Q: The target is an archaeal PIN domain-containing protein, with this sequence: MFLIDTNIFLEIMLQQEKKEKCKRFLRENIGKLKISDFSLHSIGVILFKLGKLDYFGKFIEDILPNIDLLALDIDLYKNLPKIVEEMNLDFDDSYHYLLAKSNKLKIVTMDSDFEKIKDVEIIFL

The starting design is a 64-residue minibinder: DPELEGLSPEERREALLERFARFYDEEFRKIKADPEAFRRFAAALERLRTSGDPYGKYLSKSLR

Folding the sequences together gives this model.
Amino acid sequence: MFLIDTNIFLEIMLQQEKKEKCKRFLRENIGKLKISDFSLHSIGVILFKLGKLDYFGKFIEDILPNIDLLALDIDLYKNLPKIVEEMNLDFDDSYHYLLAKSNKLKIVTMDSDFEKIKDVEIIFL
Amino acid sequence: DPELEGLSPEERREALLERFARFYDEEFRKIKADPEAFRRFAAALERLRTSGDPYGKYLSKSLR
């Protein structure tokens, strides 16, 4: 089961260099994909800033039937400040780390900042 | 939705993922066919990536 980072979806939607690798990963792992509420919200904000809210509408229509939306358990939020400090990750990366760890998920990302994480499996695309 | 009718749950998931992938390829083809639209799109991405905006980190450096 895979927690898909924000940048994987944006690579496809904004037609960036690794779009085909990202598409292939999603296609090969259909039924095993999860997205965080943080990532979903971030995609919406980014597409709004780019004047591409119609891209967000299509993302919701076509992707959400293929993917589970996860949110961090509210009882775990109190752990985030310590994780941010100890892991030296920014807040959104710390959120995804804790969400993946607590749900026993592998993280799929293009962000090299995840290289320091040792106790969650990271798949770099 | 006619293209999803009669599909098994697995077939439906596959069809939707392919529709997702196809939509953005088609939109980008239109953007590339118009040099001014392409420049505006690329410039908007570059501005967001380089402006110090906290969301810029999610954007690849490769689109030019």
């Amino acid at each position: 089961m895979f927690l898909i980072d924000t940048n994987i979806f944006l690579e496809i939607m904004l037609q960036q260099e690794k779009k085909e690798k990202c598409k292939r990963f999603l296609r090969e792992n259909i039924g095993k994909l999860k997205i965080s509420d943080f990532s979903l919200h971030s995609i919406g904000v980014i597409l709004f800033k780019l004047g591409k809210l119609d891209y967000f509408g299509k993302f919701i229509e076509d992707i959400l039937p293929n993917i589970d939306l996860l949110a961090l358990d509210i009882d775990l939020y109190k752990n985030l400040p310590k994780i941010v400090e100890e892991m030296n990750l920014d807040f959104d990366d710390s959120y995804h780390y804790l969400l993946a760890k607590s749900n026993k998920l592998k993280i799929v990302t293009m962000d090299s900042d995840f290289e320091k994480i040792k106790d969650v499996e990271i798949i770099f695309l | 939705d006619p293209e999803l009718e009669g599909l098994s749950p697995e077939e439906r998931r596959e069809a939707l993922l392919e529709r997702f992938a196809r939509f953005y390829d088609e939109e980008f083809r239109k953007i590339k066919a118009d040099p001014e639209a392409f420049r505006r799109f690329a410039a908007a991405l570059e501005r967001l990536r380089t402006s110090g905006d906290p969301y810029g980190k999610y954007l690849s450096k490769s689109l030019r």

Where does it sit?

A: Its first helix covers a hydrophobic patch around target Met13, Leu26, Ile30 and Phe59, edged with charges. Its second helix meets target Leu14 and Leu50, and the following loop reaches target Ile46, Lys49 and Asp92. All structures and binding effects here are computed, not measured, and may be mistaken.

Q: Would valine in place of binder Tyr24 likely compromise the hold on the target?

A: Unlikely; the hold probably stays the same. This first-helix tyrosine touches target Met13 and Tyr55 and hydrogen-bonds to the target's backbone. Valine keeps Met13 and adds Gln15, so those hydrogen bonds seem dispensable. The starting design remains the running best.

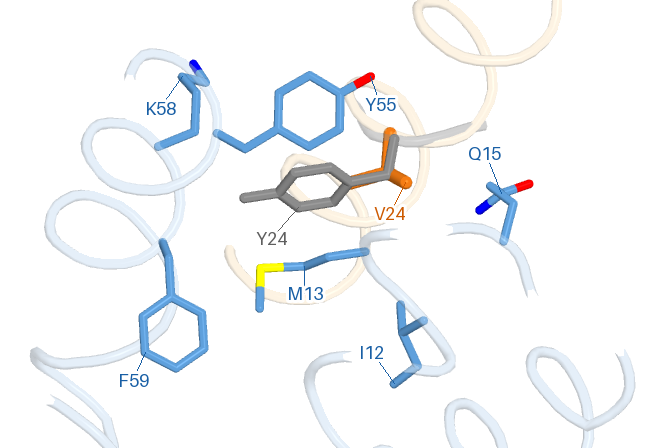
Valine in place of Tyr24 near target Met13, Gln15 and Tyr55, with the old side chain gray, the new one orange and the target's residues blue. Each close-up shows one of several predicted models, with close polar atoms joined by dashes; only those that persist from model to model count as bonds in the text.

Q: Tell me whether leucine in place of Glu14, valine in place of Leu17, threonine in place of Glu27 and tyrosine in place of Leu45 affect binding.

A: They don't appear to, in the prediction. The shorter Val17 keeps target Ile30 but loses Leu26 and Arg27, which the binder's new Leu14 now touches. Binder Thr27 removes a like-charge pairing with target Asp54, and Tyr45 trades hydrophobic packing for a hydrogen bond to target Gln16. Gains and losses may cancel, and none is kept.

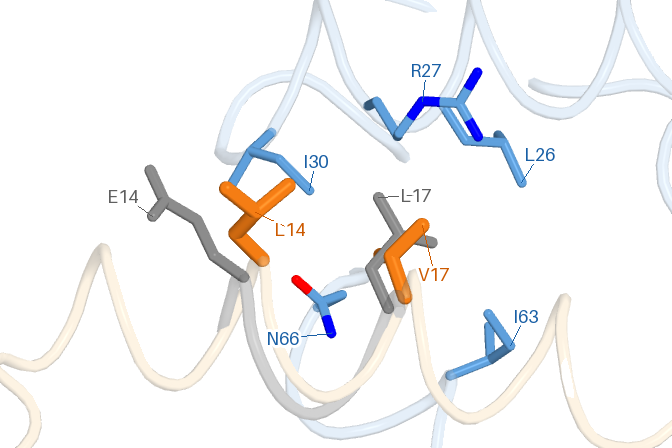
Valine in place of Leu17 and leucine in place of Glu14, near target Leu26, Arg27 and Ile30.

Q: Is glutamine in place of Arg64 predicted to strengthen or weaken binding?

A: Neither; predicted binding stays about the same. At the binder's tip, neither residue makes a lasting contact here, so arginine stays.

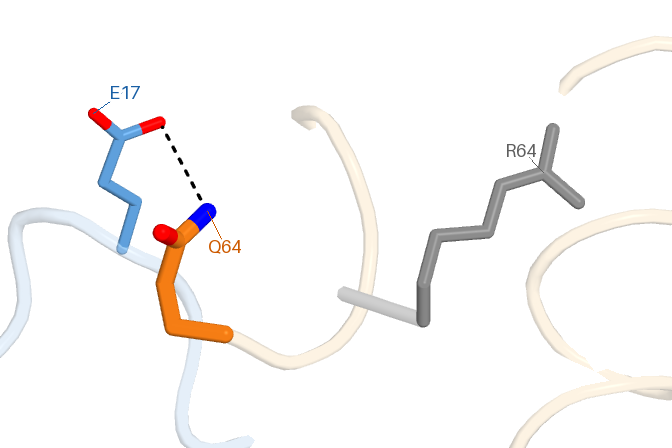
Glutamine in place of Arg64 near target Glu17, with the old binder laid onto the new pose.

Q: Is isoleucine in place of Asp53 bad news for binding?

A: Yes, the prediction is bad news. This loop aspartate forms a salt bridge with target Lys49. Isoleucine touches the lysine but cannot pair with its charge, and binder Tyr55 loses contact with it too. The charge pair probably helps seat the loop, and aspartate stays.

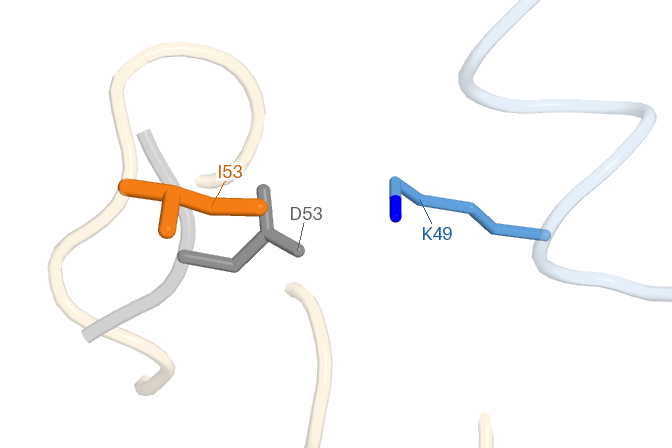
Isoleucine in place of Asp53, beside target Lys49.

Q: Do valine in place of Glu14, lysine in place of Phe20, glutamate in place of Leu45 and glycine in place of Ser60 make the binder stickier?

A: No, far less sticky in the prediction, with no reliable bound arrangement. Binder Phe20 normally nestles among target Ile12, Met13, Phe59 and Ile63, where burying a charge should be costly. Glutamate at 45 also brings charge to a hydrophobic spot. The blame can't be divided, and the set is dropped.

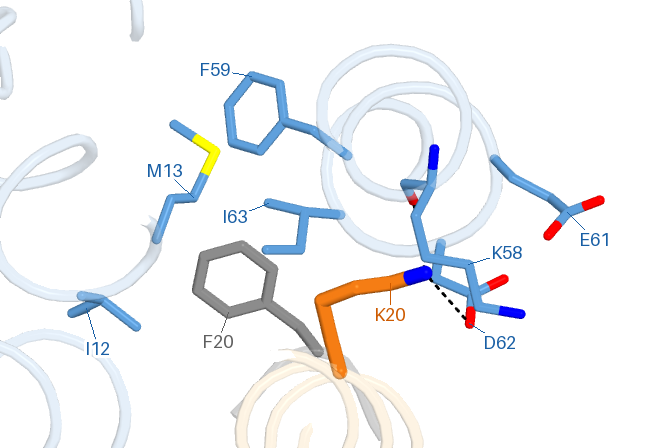
Lysine in place of Phe20, near target Ile12, Met13, Phe59 and Ile63.

Q: Would isoleucine in place of Leu17, tryptophan in place of Tyr24, valine in place of Phe41 and lysine in place of Tyr55 likely compromise the hold?

A: Yes, likely by a lot. Binder Val41 is too short to match phenylalanine's packing against target Leu14 and Lys52. Binder Lys55 hydrogen-bonds to target Ser42 but gives up Val45 and Lys49. Binder Trp24 reaches target Leu47 while losing the backbone hydrogen bonds, and Ile17 loses target Arg27. The two missing rings are plausible causes, and nothing carries forward.

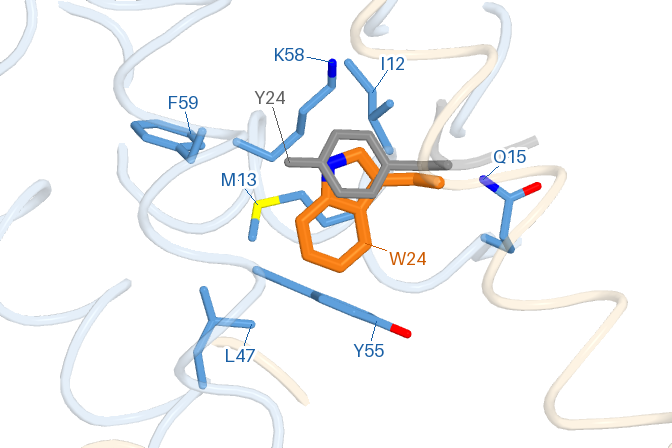
Tryptophan in place of Tyr24, near target Met13, Leu47 and Tyr55.

Q: Tell me whether isoleucine in place of Glu18 affects binding.

A: It doesn't appear to, as modelled. The first helix loses a salt bridge to target Arg27, which isoleucine only grazes. That charge pair apparently contributes little, though glutamate stays.

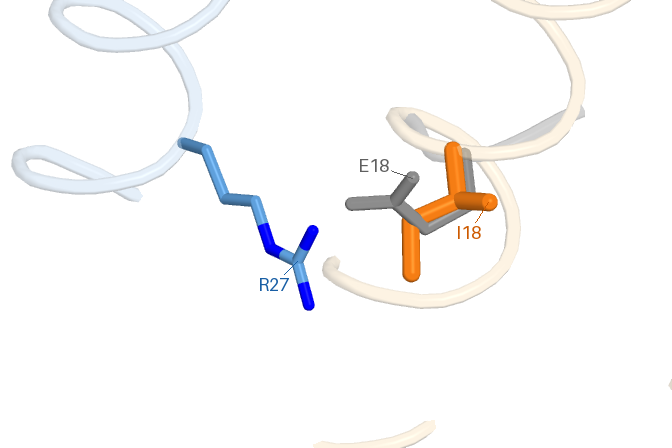
Isoleucine in place of Glu18, beside target Arg27.

Q: Is aspartate in place of Phe28 predicted to strengthen or weaken binding?

A: Neither; predicted binding holds level. Both residues lean on target Gln15 from the first helix, and that polar neighbor seems not to need a ring. The running best is unchanged.

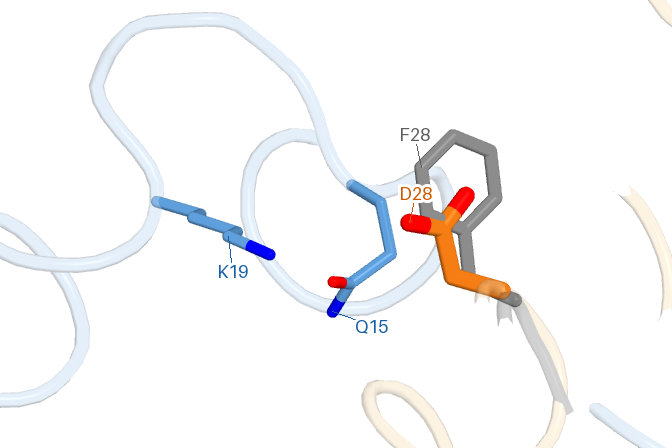
Aspartate in place of Phe28, near target Gln15 and Lys19.

Q: Is isoleucine in place of Ala21 bad news for binding?

A: No, it's predicted to be good news. Both touch target Lys23 from the first helix, but isoleucine offers more hydrophobic surface to the lysine's long carbon chain, which may explain the gain. Binder Phe20 adds a backbone hydrogen bond to target Asp62, though that also appears in candidates that bring no gain. This becomes the running best.

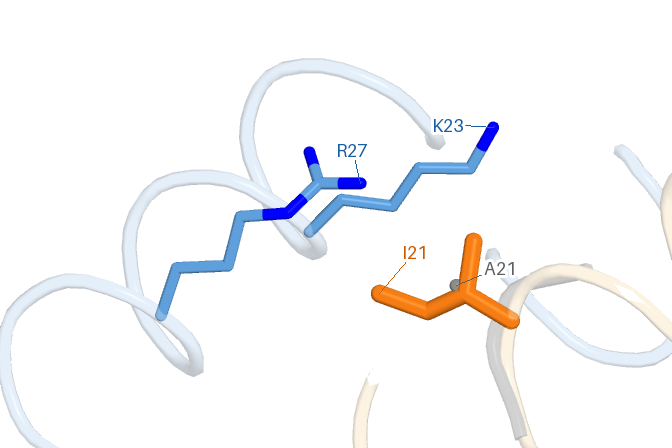
Isoleucine in place of Ala21, near target Lys23 and Arg27.

Q: Do arginine in place of Asp25, histidine in place of Tyr55, threonine in place of Ser60 and phenylalanine in place of Arg64 make the binder stickier?

A: No, it's predicted to be less sticky. Binder Asp25 pairs with target Lys23 and hydrogen-bonds to Gln15; arginine, with the opposite charge, does neither. In the binder's loop, His55 loses target Lys49, Thr60 shifts its hydrogen bonding from target Glu11 to Gln16, and Phe64 leaves target Glu17. Any of these could contribute, and all are discarded.

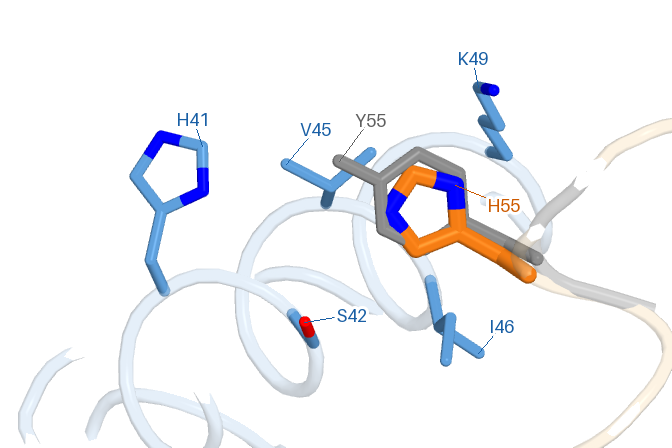
Histidine in place of Tyr55, near target Ser42, Val45, Ile46 and Lys49.

Q: Would lysine in place of Glu14, methionine in place of Phe23, histidine in place of Tyr24 and serine in place of Lys57 likely compromise the hold?

A: Unlikely; the hold probably stays the same. Binder Lys14 touches target Ile30, Met23 keeps target Lys58, and His24 still meets target Met13 and Tyr55. Binder Ser57 forfeits salt bridges to target Asp90 and Asp92, so these seem expendable in this combination. The running best stands.

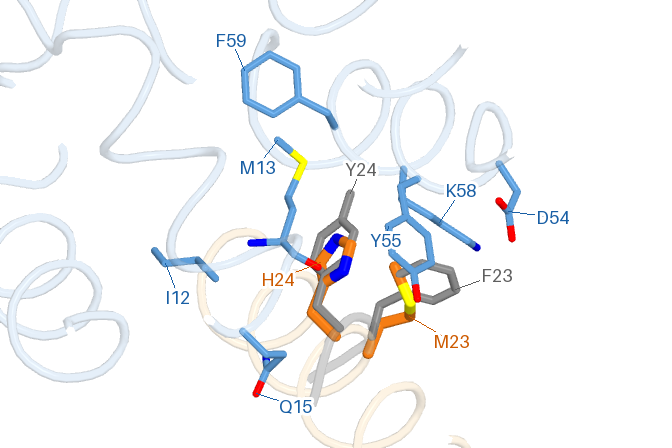
Histidine in place of Tyr24 and methionine in place of Phe23, near target Met13, Tyr55 and Lys58.

Q: Tell me whether tryptophan in place of Asp25, tryptophan in place of Phe41, phenylalanine in place of Ala44 and threonine in place of Leu63 affect binding.

A: They seem to: predicted binding weakens sharply. Binder Trp41 and Phe44 both press on target Leu50, while binder Leu45 loses it and target Leu14, which suggests crowding along the second helix. Binder Trp25 also gives up aspartate's salt bridge and hydrogen bond, while position 63 remains peripheral. None is kept.

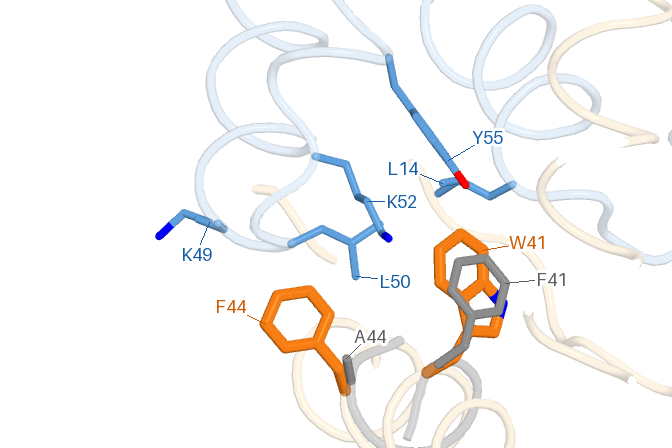
Tryptophan in place of Phe41 and phenylalanine in place of Ala44, near target Leu14, Lys49 and Leu50.

Q: Are glutamate in place of Phe23, arginine in place of Tyr24, phenylalanine in place of Tyr55 and leucine in place of Lys57 predicted to strengthen or weaken binding?

A: They are predicted to weaken it. Binder Glu23 pairs with target Lys58 but sits near the like-charged Asp62, and Arg24 brings charge against target Met13. Binder Phe55 loses target Lys49, and Leu57 leaves the target's aspartates. Two charges replacing rings beside the hydrophobic patch may be the trouble. The set is dropped.

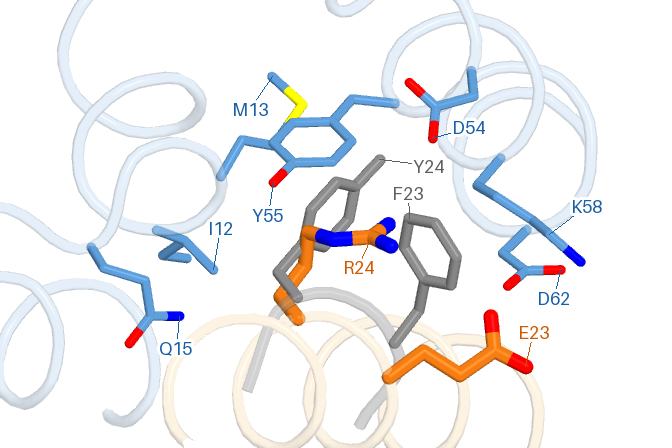
Arginine in place of Tyr24 and glutamate in place of Phe23, near target Met13, Lys58 and Asp62.

Q: Are alanine in place of Arg13, glutamine in place of Leu45, proline in place of Leu63 and glutamine in place of Arg64 bad news for binding?

A: No, they're predicted to be good news. Binder Gln45 keeps leucine's packing on target Leu14 and Leu50 and adds a hydrogen bond to Gln16. Binder Gln64 bonds backbone to backbone with target Gln15, perhaps because Pro63 stiffens the tail; the same glutamine alone had no predicted effect earlier. Binder Ala13 still touches target Ile30 and Asn66. The credit belongs to the group, and all four join Ile21 in the running best.

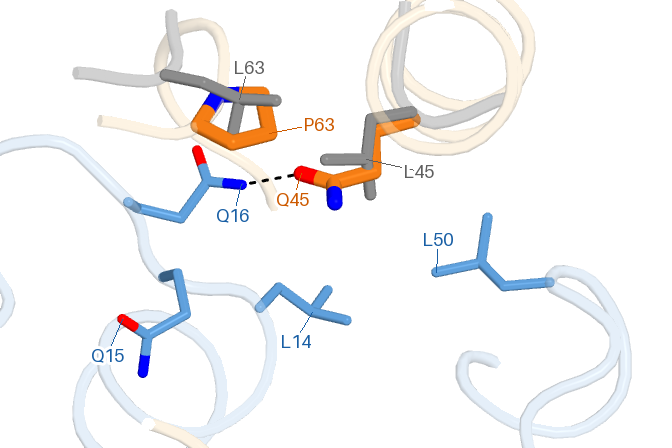
Glutamine in place of Leu45 and proline in place of Leu63, near target Leu14, Gln15, Gln16 and Leu50.

Q: Do glutamine in place of Ala13, lysine in place of Glu14, arginine in place of Leu17 and lysine in place of Tyr24 make the binder stickier?

A: No, far less sticky in the prediction, and no dependable complex emerges. Binder Leu17 normally covers target Leu26 and Ile30, and binder Tyr24 covers target Met13. Charges at both spots are likelier culprits than lysine at 14, which was tolerated earlier. The running best stays.

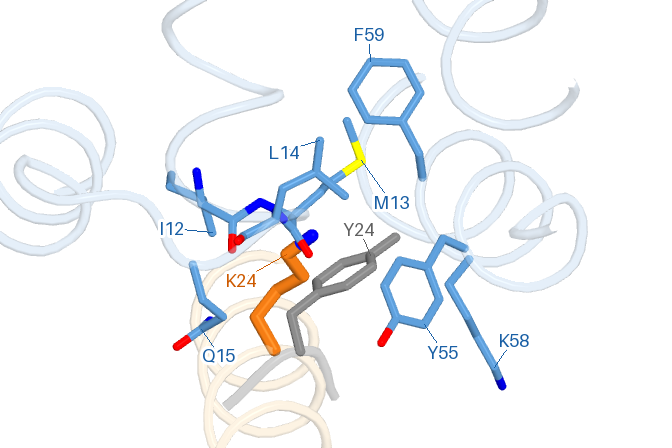
Lysine in place of Tyr24 near target Met13, Tyr55 and Phe59, with the variant laid onto the earlier design's pose.

Q: Would glutamine in place of Arg12 likely compromise the hold?

A: Unlikely; the hold probably stays the same. Either residue only brushes target Asn66 from the first helix, and arginine stays.

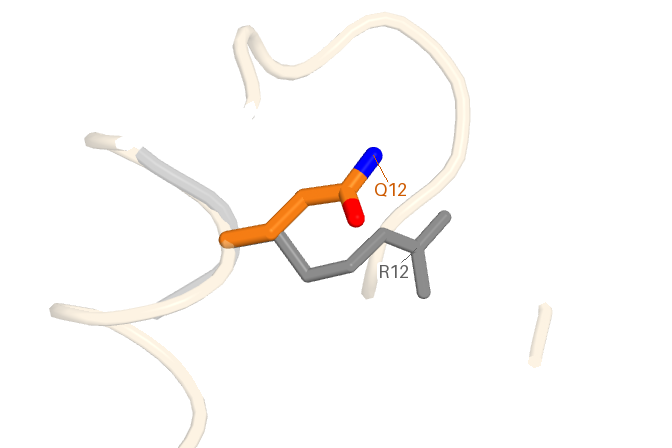
Glutamine in place of Arg12, with no target residue close enough to be drawn.

Q: Tell me whether arginine in place of Ala13, glutamate in place of Asp25, leucine in place of Gln45 and glycine in place of Asp53 affect binding.

A: They seem to: predicted binding weakens. Binder Leu45 loses target Leu14 and Gln16, and Gly53 abandons target Lys49, echoing the isoleucine there. Binder Glu25 keeps target Lys23 but loses Gln15 and approaches the like-charged Glu20. Binder Arg13 has the same partners as alanine. The lost polar contacts may add up, and nothing is kept.

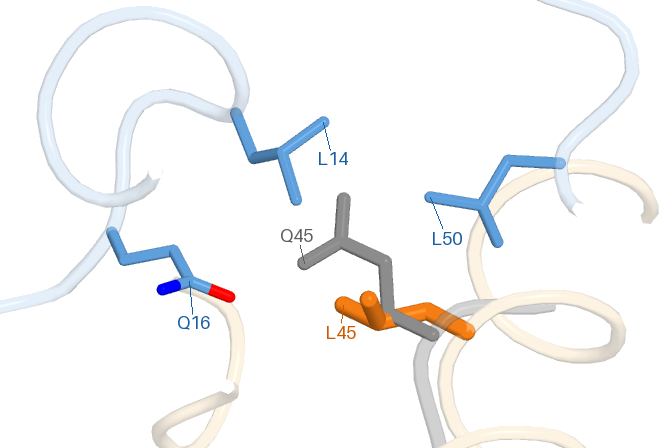
Leucine in place of Gln45, near target Leu14, Gln16 and Leu50.

Q: Are methionine in place of Phe41, valine in place of Ala44, proline in place of Arg49 and proline in place of Tyr55 predicted to strengthen or weaken binding?

A: They are predicted to weaken it greatly. The binder shifts, its Met41 loses steady contact, and its Pro55 only skims target Ile46. Binder positions 44 and 49 have little or no contact either way, but proline at 49 could distort the second helix. The bridge from binder Asp53 to target Lys49 also breaks. All four are discarded.

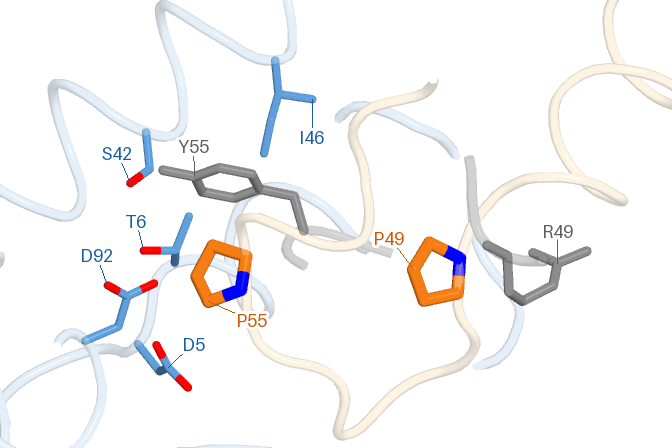
Proline in place of both Tyr55 and Arg49, near target Ser42 and Ile46, with the old binder laid onto the new pose.

Q: Are tyrosine in place of Phe23, phenylalanine in place of Tyr24, leucine in place of Ile31 and phenylalanine in place of Tyr58 bad news for binding?

A: No, neither good nor bad in the prediction. The binder's rings at 23 and 24 keep their packing partners, and position 31 stays marginal. Binder Phe58 trades a hydrogen bond to target Asp92 for contact with Phe38. These hydroxyls seem optional, and the running best is unchanged.

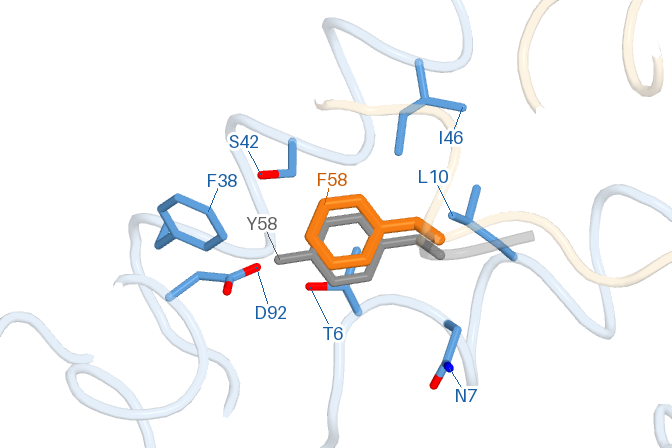
Phenylalanine in place of Tyr58, near target Thr6, Phe38, Ile46 and Asp92.

Q: Which design is best overall?

A: The one carrying Ala13, Ile21, Gln45, Pro63 and Gln64. It has a confidently modelled interface and is predicted to bind far better than the start: DPELEGLSPEERAEALLERFIRFYDEEFRKIKADPEAFRRFAAAQERLRTSGDPYGKYLSKSPQ

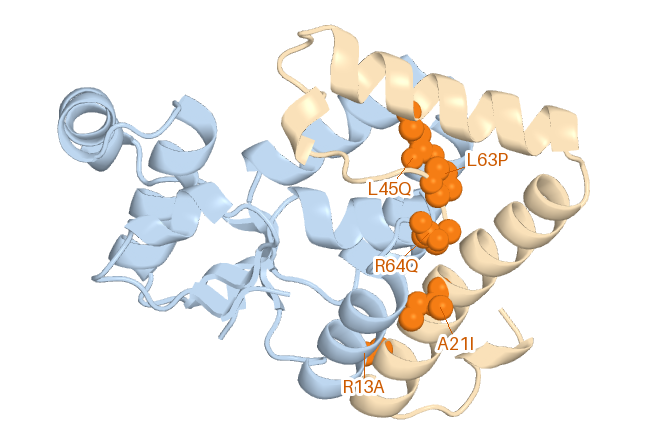
The whole final complex, with the target pale blue, the binder pale orange and the side chains that differ from the start as orange spheres.

Q: What does this target want from a binder?

A: The predictions favor a hydrophobic first-helix face: binder Leu17 over target Leu26 and Ile30, Phe20 against target Met13 and Phe59, Ile21 along target Lys23, and an uncharged residue at 24. They also favor keeping binder Phe41 by target Leu14 and binder Tyr55 by target Val45 and Ile46, though these two only ever change alongside other replacements.

Around that core, they favor binder Asp53 paired with target Lys49 and, less certainly, Asp25 with target Lys23. Binder Gln45, Pro63 and Gln64 near target Gln15 and Gln16 are favored as part of a group, while binder positions 12, 18 and 28 look tolerant.

They argue against charges on the hydrophobic face, extra bulk around target Leu50, and prolines in the second helix or at binder position 55.